Residue replacements in an antibody Fv against a Hymenobacter response regulator

The target was a response regulator receiver domain-containing protein from Hymenobacter: MLKERHKIFVVDDDPFCLKLMENALRINGFEDVHSFESGATCLNALIEEPDIIFLDQVMDSVSGTDTLKAIKRFNPDIYVVFVSGQQQVEVAVESLKYGAFDYIVKDEQLTSKIGAVLAKILVVRTMLARQKPPRSSRLLSFFNLLSFTFTFLGGLSLFSH

The starting Fv, with VH and VL each numbered sequentially, was: VH: EVQLLESGGGLVQPGGSLRLSCAASGFTFRGYQMNWVRQAPGKGLEWVSSIYGDDDDTYYADSLKGRFTISRDNSKNTLYLQMNSLRAEDTAVYYCARGERASLDIWGQGTLVTVSS VL: QSVLTQPPSASGTPGQRVTISCTGTSSNTGGLNFLSWYQQLPGTAPKLLIYGINKRHSGVPNRFSGSKSGTSASLAISGLRSEDFADYYCGTYDLTTWRRVFGGGTRLEIK

Folding the sequences together gives this model.
């Protein structure tokens, strides 16, 4: 999967933190990034089906934990990464119980920490794709393509047992 | 392939109890919100209850006043609705439905509950 | 306390376009953003047509479409066919209260 094909949401009620996150994601090669200043606005945009959400733990209206719960209930396949200040680490670690994939502390290492978490997510997604059989439509499309190729190219076998 | 099959409906007297079942197949049952929706004869759809698979949280329409209990057995891919203190107004077809992306994307065929003396 | 209001009936002629409205109250977070449309043919279970206001469920013909304006959503059926005679329900889901509500339903009659 190509990095630029992932849709990423960033949620933080501090506009400065949103810019930091946007820049860090761009440096890591992610360009489809959408920023939200509240949990409520993020939840209203979930129909756009993001792949990854970076979520600030402490927000004034809908808490990060409540926002996480709503995200996972909407689609459990969305990867949620908490982003916390140094003094909220214990709360961020507690949130892993509620289905967060990981957490990041906002410090001078932010860009490299974002890169490391994204790499973990990509490895996990690759591993899950290998363990699941293709969906029926994808299998049918793949089989139809091979049938066309076989007929057109004189029957070259592309599979080994 | 994805299927929901309700059972356990029937005729019951007011004040009685009934347990509905919904057998699920063709998908990873534990990963989905499951719902009960009812439809009284000649009337519209009314959401009854929902349950989440990963934390088993349950939610109910306010009109039920604690008379119904939703539950699930993920090892048997089965959803349940325990209905107690049944009233004539509970007479309806009860549908099992799967929740996805805030919608109900798969429905069973329904089971009829009739509450009559 | 969300309430969804639909006209009790609608009618149209084959080949034409019909629109069914669903109007919400302004009582919850998110408004109509997660509104779905369901078709119920006589004697059958409902089936999902539209989710997320305007996204067609798999296998639904493109003559079915959804839209929203303010607190009102619409289901449009173009090229109306006799098999479209059915009841149509809108429904919402609130991501903060975890509750679902349906509109009262609209019976579409083909004339």

All structures and binding effects here are computed estimates that would need confirming by experiment.

After VH D57->R and VH A102->P, the first candidate showed a large loss in predicted affinity relative to the starting design. VH D57 had formed salt bridges with target K69 and R73, and VH A102 had rested against target F74. The candidate could not be placed reliably, so its contacts were unknown. An arginine facing two positive side chains would plausibly be repelled, though the proline may also have strained CDR-H3.

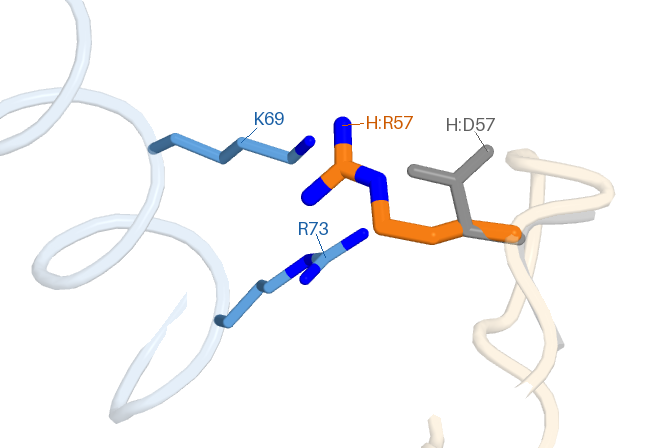
VH D57->R laid onto the earlier pose beside target K69 and R73, with the old side chain gray, the new one orange and target residues blue. Each close-up shows one of several predicted models, with close polar atoms joined by dashes; a bond that most other predictions lack is treated as absent in the text.

The candidate with VL K55->R and VL L95->V was predicted to perform worse than the starting Fv, which remained the working design. The original residues had leaned on target I47 and L43, respectively. No dependable pose emerged; the shorter valine may have fallen short of target L43, but the two effects could not be separated.

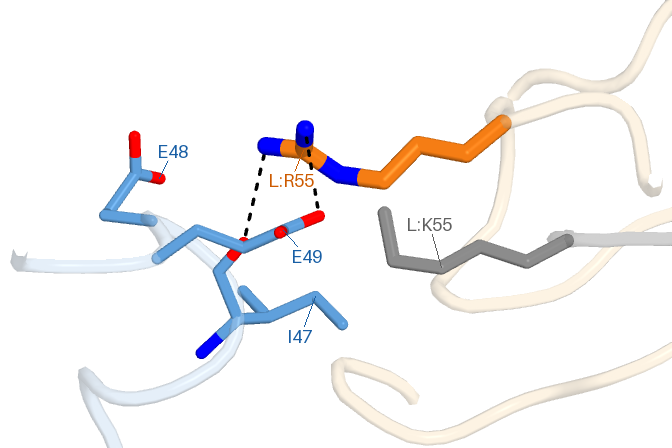
VL K55->R with target I47, E48 and E49.

VL G30->L and VL F34->V made the Fv a much looser binder in the prediction. VL G30 had only grazed target N44, whereas the VL F34 ring had covered target L43, N44, L46, I47 and F74. The new arrangement was uncertain, but valine seemed too small to span that largely hydrophobic patch.

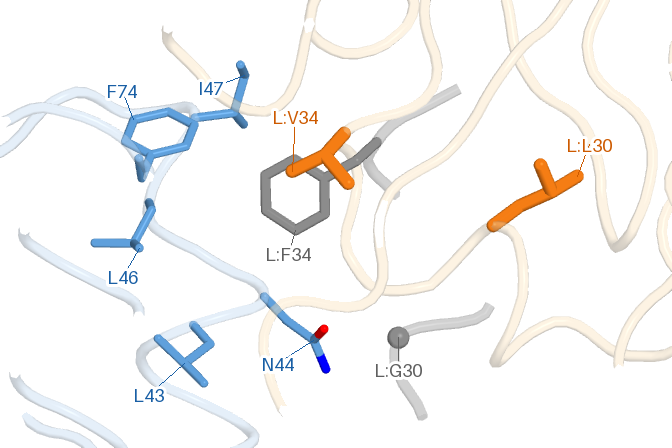
VL F34->V and G30->L with target L43, N44, L46, I47 and F74.

For the candidate combining VH D57->F, VL K55->I and VL W98->Y, computed affinity declined steeply. Phenylalanine could not keep the salt bridges of VH D57, and the other replacements altered side chains that had met target I47 (VL K55) and target K69, A70 and R73 (VL W98). Without a trustworthy pose, the lost charge was only one possible cause.

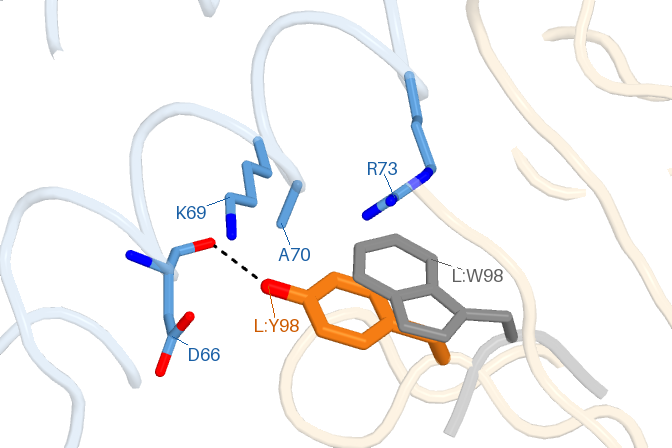
VL W98->Y with target D66, K69, A70 and R73.

With VL T29->R and VL L95->N, predicted binding weakened greatly. VL T29 had just brushed target A40, while VL L95 had lain against target L43. The new contacts were unresolved, though a polar amide would be a poor partner for that leucine.

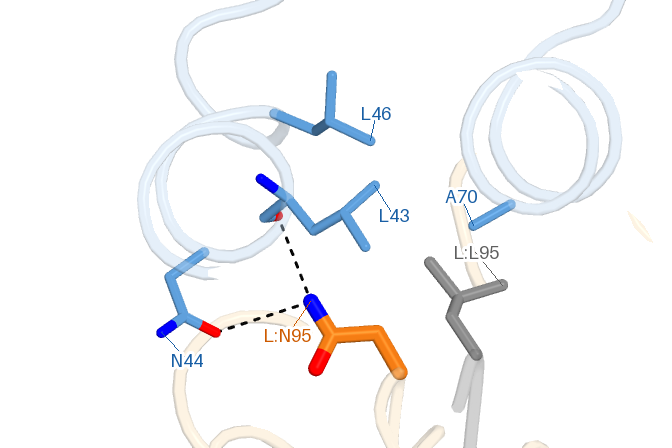
VL L95->N with target L43, N44, L46 and A70.

After VL F34->Y and VL L95->Q, the Fv lost modelled affinity relative to the working design. Both replacements added polar groups where nonpolar side chains had met the patch around target L43. Burying those groups may have been costly, but no reliable structure was available to show it.

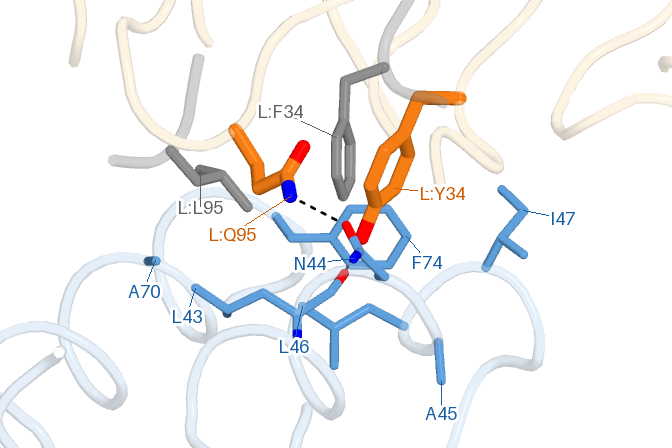
VL F34->Y and L95->Q with target L43, L46, I47 and F74.

The VH R101->Y and VL L95->S candidate was predicted to perform far worse than the working design. VH R101 had paired with target E49 and lain against target F74. The pose was uncertain, but tyrosine could not supply that salt bridge, and serine offered target L43 little nonpolar surface.

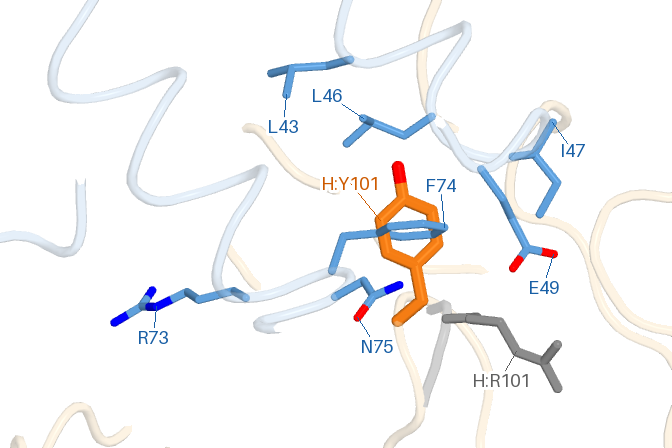
VH R101->Y laid onto the earlier pose, with target E49, R73, F74 and N75.

VH Y52->W, VH A102->K and VL F34->Y together gave what was expected to be a much looser binder. VH Y52 had rested on target R73, and the other two on target F74. Larger or more polar groups might have disturbed the fit around these adjacent residues, although the candidate had no clear placement.

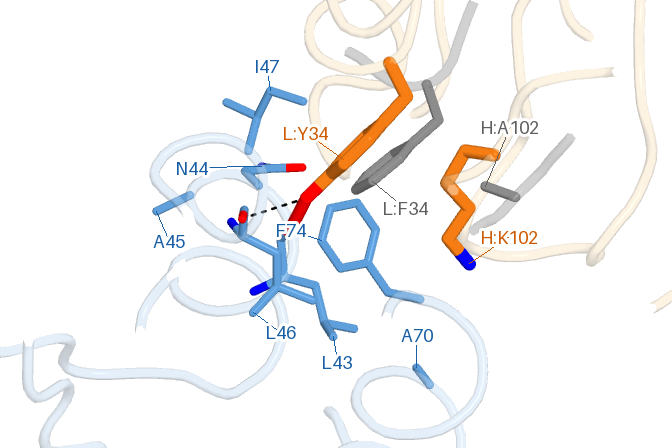
VL F34->Y and VH A102->K with target L43, I47, A70 and F74.

For VL Y51->L with VL G52->I, predicted affinity declined. The framework tyrosine had made glancing contact with target I47 and E49, and the glycine with I47 alone. Such light contacts, with no dependable new pose, did not explain the loss.

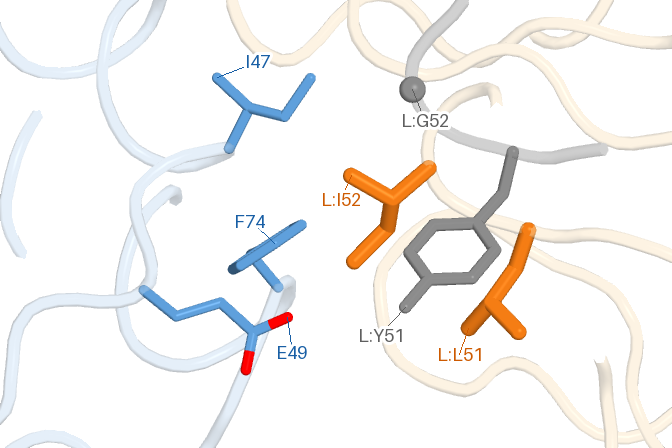
VL G52->I and Y51->L with target I47, E49 and F74.

With VL T29->F and VL G52->D, computed binding weakened sharply. The original residues had only skimmed target A40 and I47, respectively, and the new contacts could not be assigned. Both candidates replacing VL G52 had lost ground, so that position may have had little room for a side chain.

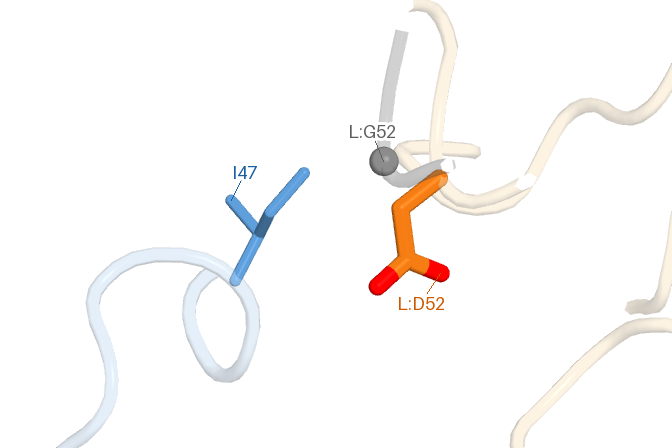
VL G52->D with target I47.

After VL G31->N and VL W98->P, the Fv gained predicted affinity and became the new working design. VL N31 just reached target N44, where glycine had made no lasting contact. VL P98 kept the tryptophan's contact with target R73 but gave up K69 and A70. The Fv shifted, bringing VH Y52 onto target K72 and taking VL F34 off target L43. The gain may have come from this reseating, since the local contacts hardly accounted for it.

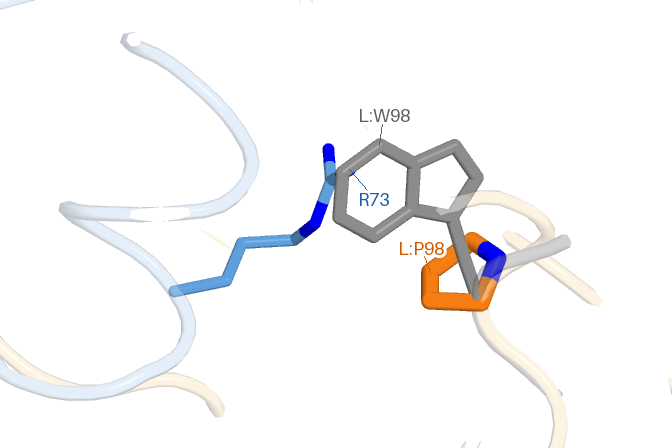
VL W98->P with target R73, the old binder laid onto the new pose.

The candidate adding VH F27->V, VH Y59->L and VH R101->S performed worse than the working design in the prediction. VH S101 retained the packing and backbone hydrogen bond with target F74 but lost the salt bridge to target E49, a plausible cost. The pose also moved, VH Y52 left target K72, and VH position 59 lost its faint contact with target R73. VH position 27 had no persistent contact either way.

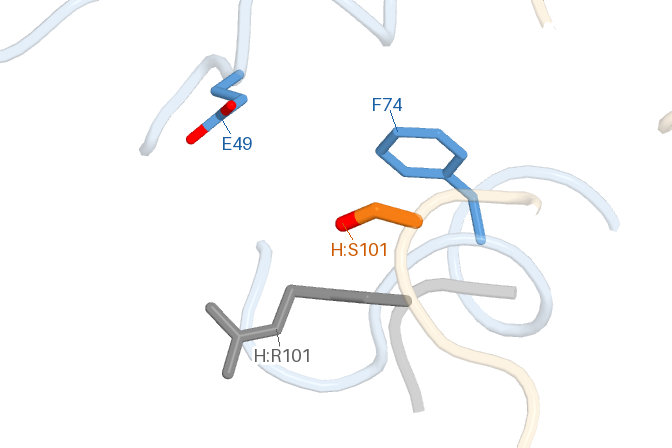
VH R101->S with target E49 and F74.

VL S58->L and VL Y93->F left modelled binding about level, and neither was kept. VL position 58 engaged nothing consistently before or after. Position 93 lost a marginal contact with target R73, while VL L95 settled against that arginine in a shifted pose, perhaps an even trade.

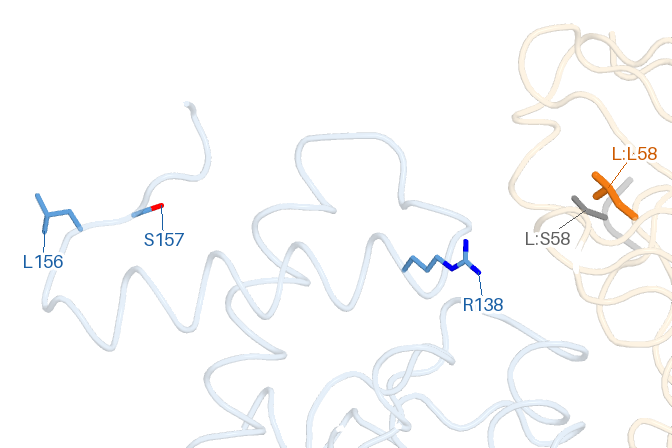
VL S58->L with target R138, L156 and S157.

For VH I106->Q with VL L95->F, computed affinity declined. VL L95 had contacted target L43 and F74 and made a backbone hydrogen bond to target R73. Phenylalanine additionally reached target L46 and A70, but the pose moved, and both that bond and the VL P98 contact with R73 disappeared. The ring may have pried CDR-L3 off the arginine, though an indirect effect from VH position 106, outside the contacts, remained possible.

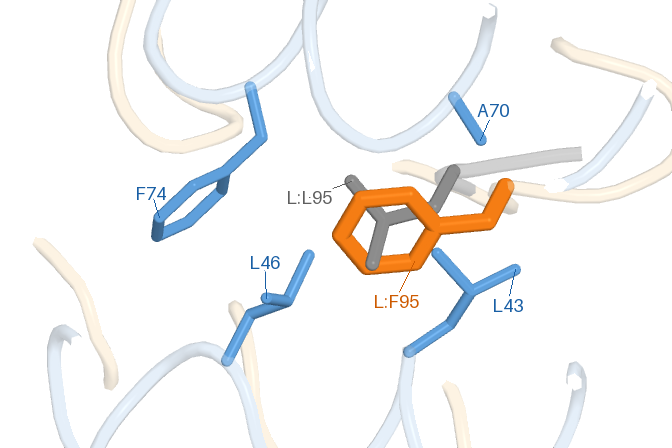
VL L95->F with target L43, L46, A70 and F74.

With VH G31->D and VL T96->L, predicted binding improved, and both were carried forward. In an adjusted pose, VH D31 sat against target P76, which glycine had scarcely reached. VL L96 exchanged threonine's faint contacts with target L43 and R73 for packing against target L43 and V62, a good match for an aliphatic side chain. Either replacement could have supplied the gain.

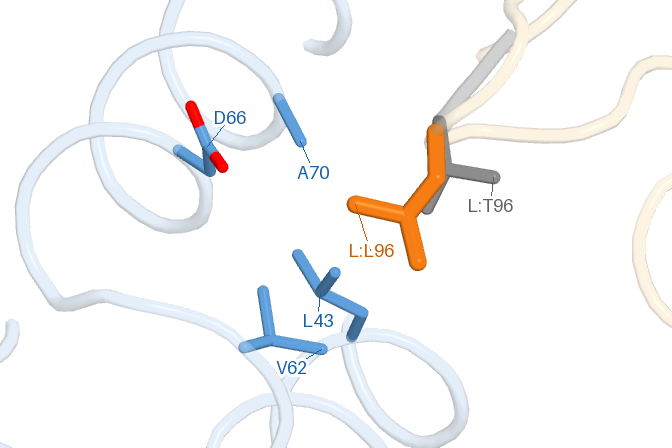
VL T96->L with target L43, V62, D66 and A70.

After VH E100->D, VL K55->R and VL D94->N, the Fv showed a gain in computed affinity and became the working design. VL R55 kept the lysine's packing against target I47, adding a hydrogen bond to its backbone and a salt bridge to target E49. VH E100 had been close to the like charge of target D77; the shorter aspartate instead brushed target F74, N75 and P76, probably easing repulsion. VL position 94 made no regular contact in either form, but VL L32 now met target A40 and L43 and formed a backbone hydrogen bond to N44. VL K55->R had earlier been part of a losing pair, so any benefit from it was presumably masked then or depended on the intervening changes.

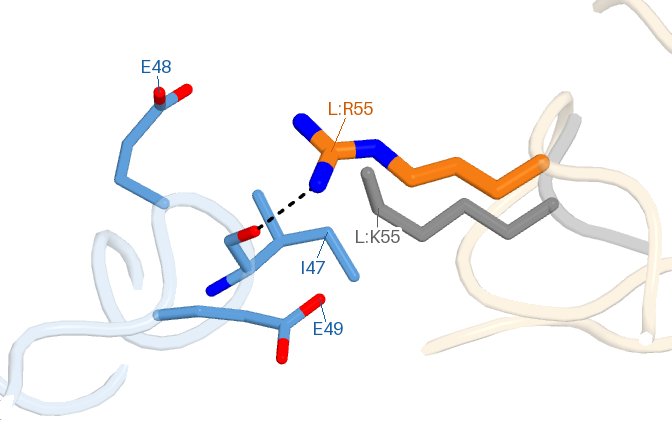
VL K55->R with target I47, E48 and E49.

The VH Y32->H, VH R101->L and VL N31->Q candidate was predicted to perform worse than the working design. VH L101 held on to target F74 and reached N75 but, like serine, lost the salt bridge to E49. VH H32 left target P76 and only grazed R135, while VL Q31 lost the packing that asparagine had by then made with target N44. The shifted pose also put VH D31 near the like charge of target D77, so several costs probably added up.

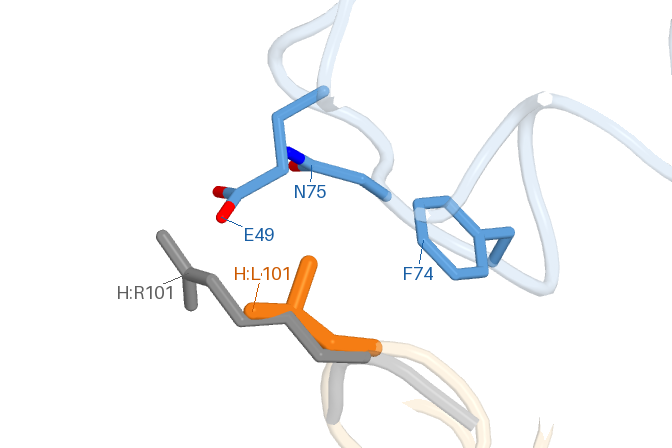
VH R101->L with target E49, F74 and N75, the old binder laid onto the new pose.

The best design therefore carried VH G31->D and E100->D with VL G31->N, K55->R, D94->N, T96->L and W98->P. It had a confidently modelled interface and was predicted to bind far better than the start.

Its sequence was: VH: EVQLLESGGGLVQPGGSLRLSCAASGFTFRDYQMNWVRQAPGKGLEWVSSIYGDDDDTYYADSLKGRFTISRDNSKNTLYLQMNSLRAEDTAVYYCARGDRASLDIWGQGTLVTVSS VL: QSVLTQPPSASGTPGQRVTISCTGTSSNTGNLNFLSWYQQLPGTAPKLLIYGINRRHSGVPNRFSGSKSGTSASLAISGLRSEDFADYYCGTYNLLTPRRVFGGGTRLEIK

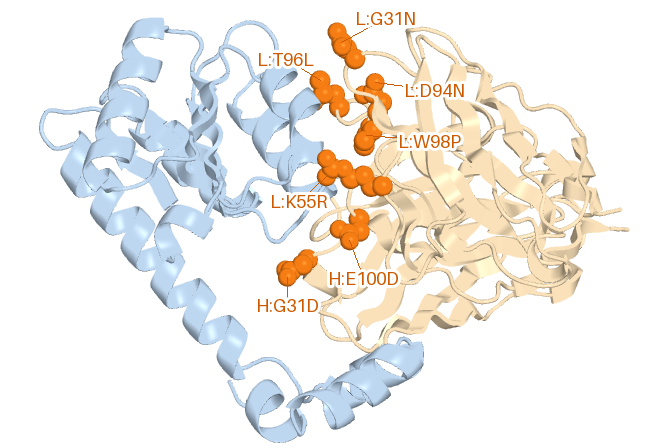
The whole final complex, with the target pale blue, the binder pale orange and side chains differing from the start as orange spheres.

The predictions favored nonpolar cover for target L43, I47, V62 and F74, supplied by aromatic VL F34 and Y51, leucines at VL 32, 95 and 96, and the small VH A102. Around that patch they favored complementary charges, with arginines at VH 101 and VL 55 for target E49 and aspartate at VH 57 for target R73. VH Y52 and VL P98 also packed against R73, VH D31 and Y32 covered target P76, and VL N31 met target N44.

The predictions disfavored candidates that removed the charge at VH 57 or 101, put smaller, bulkier or more polar residues at VL 34 or 95, or enlarged VL G52 or VH A102. Acidic groups close to target D77 also looked best avoided. Because every candidate combined replacements, these preferences remained inferences about each position's share.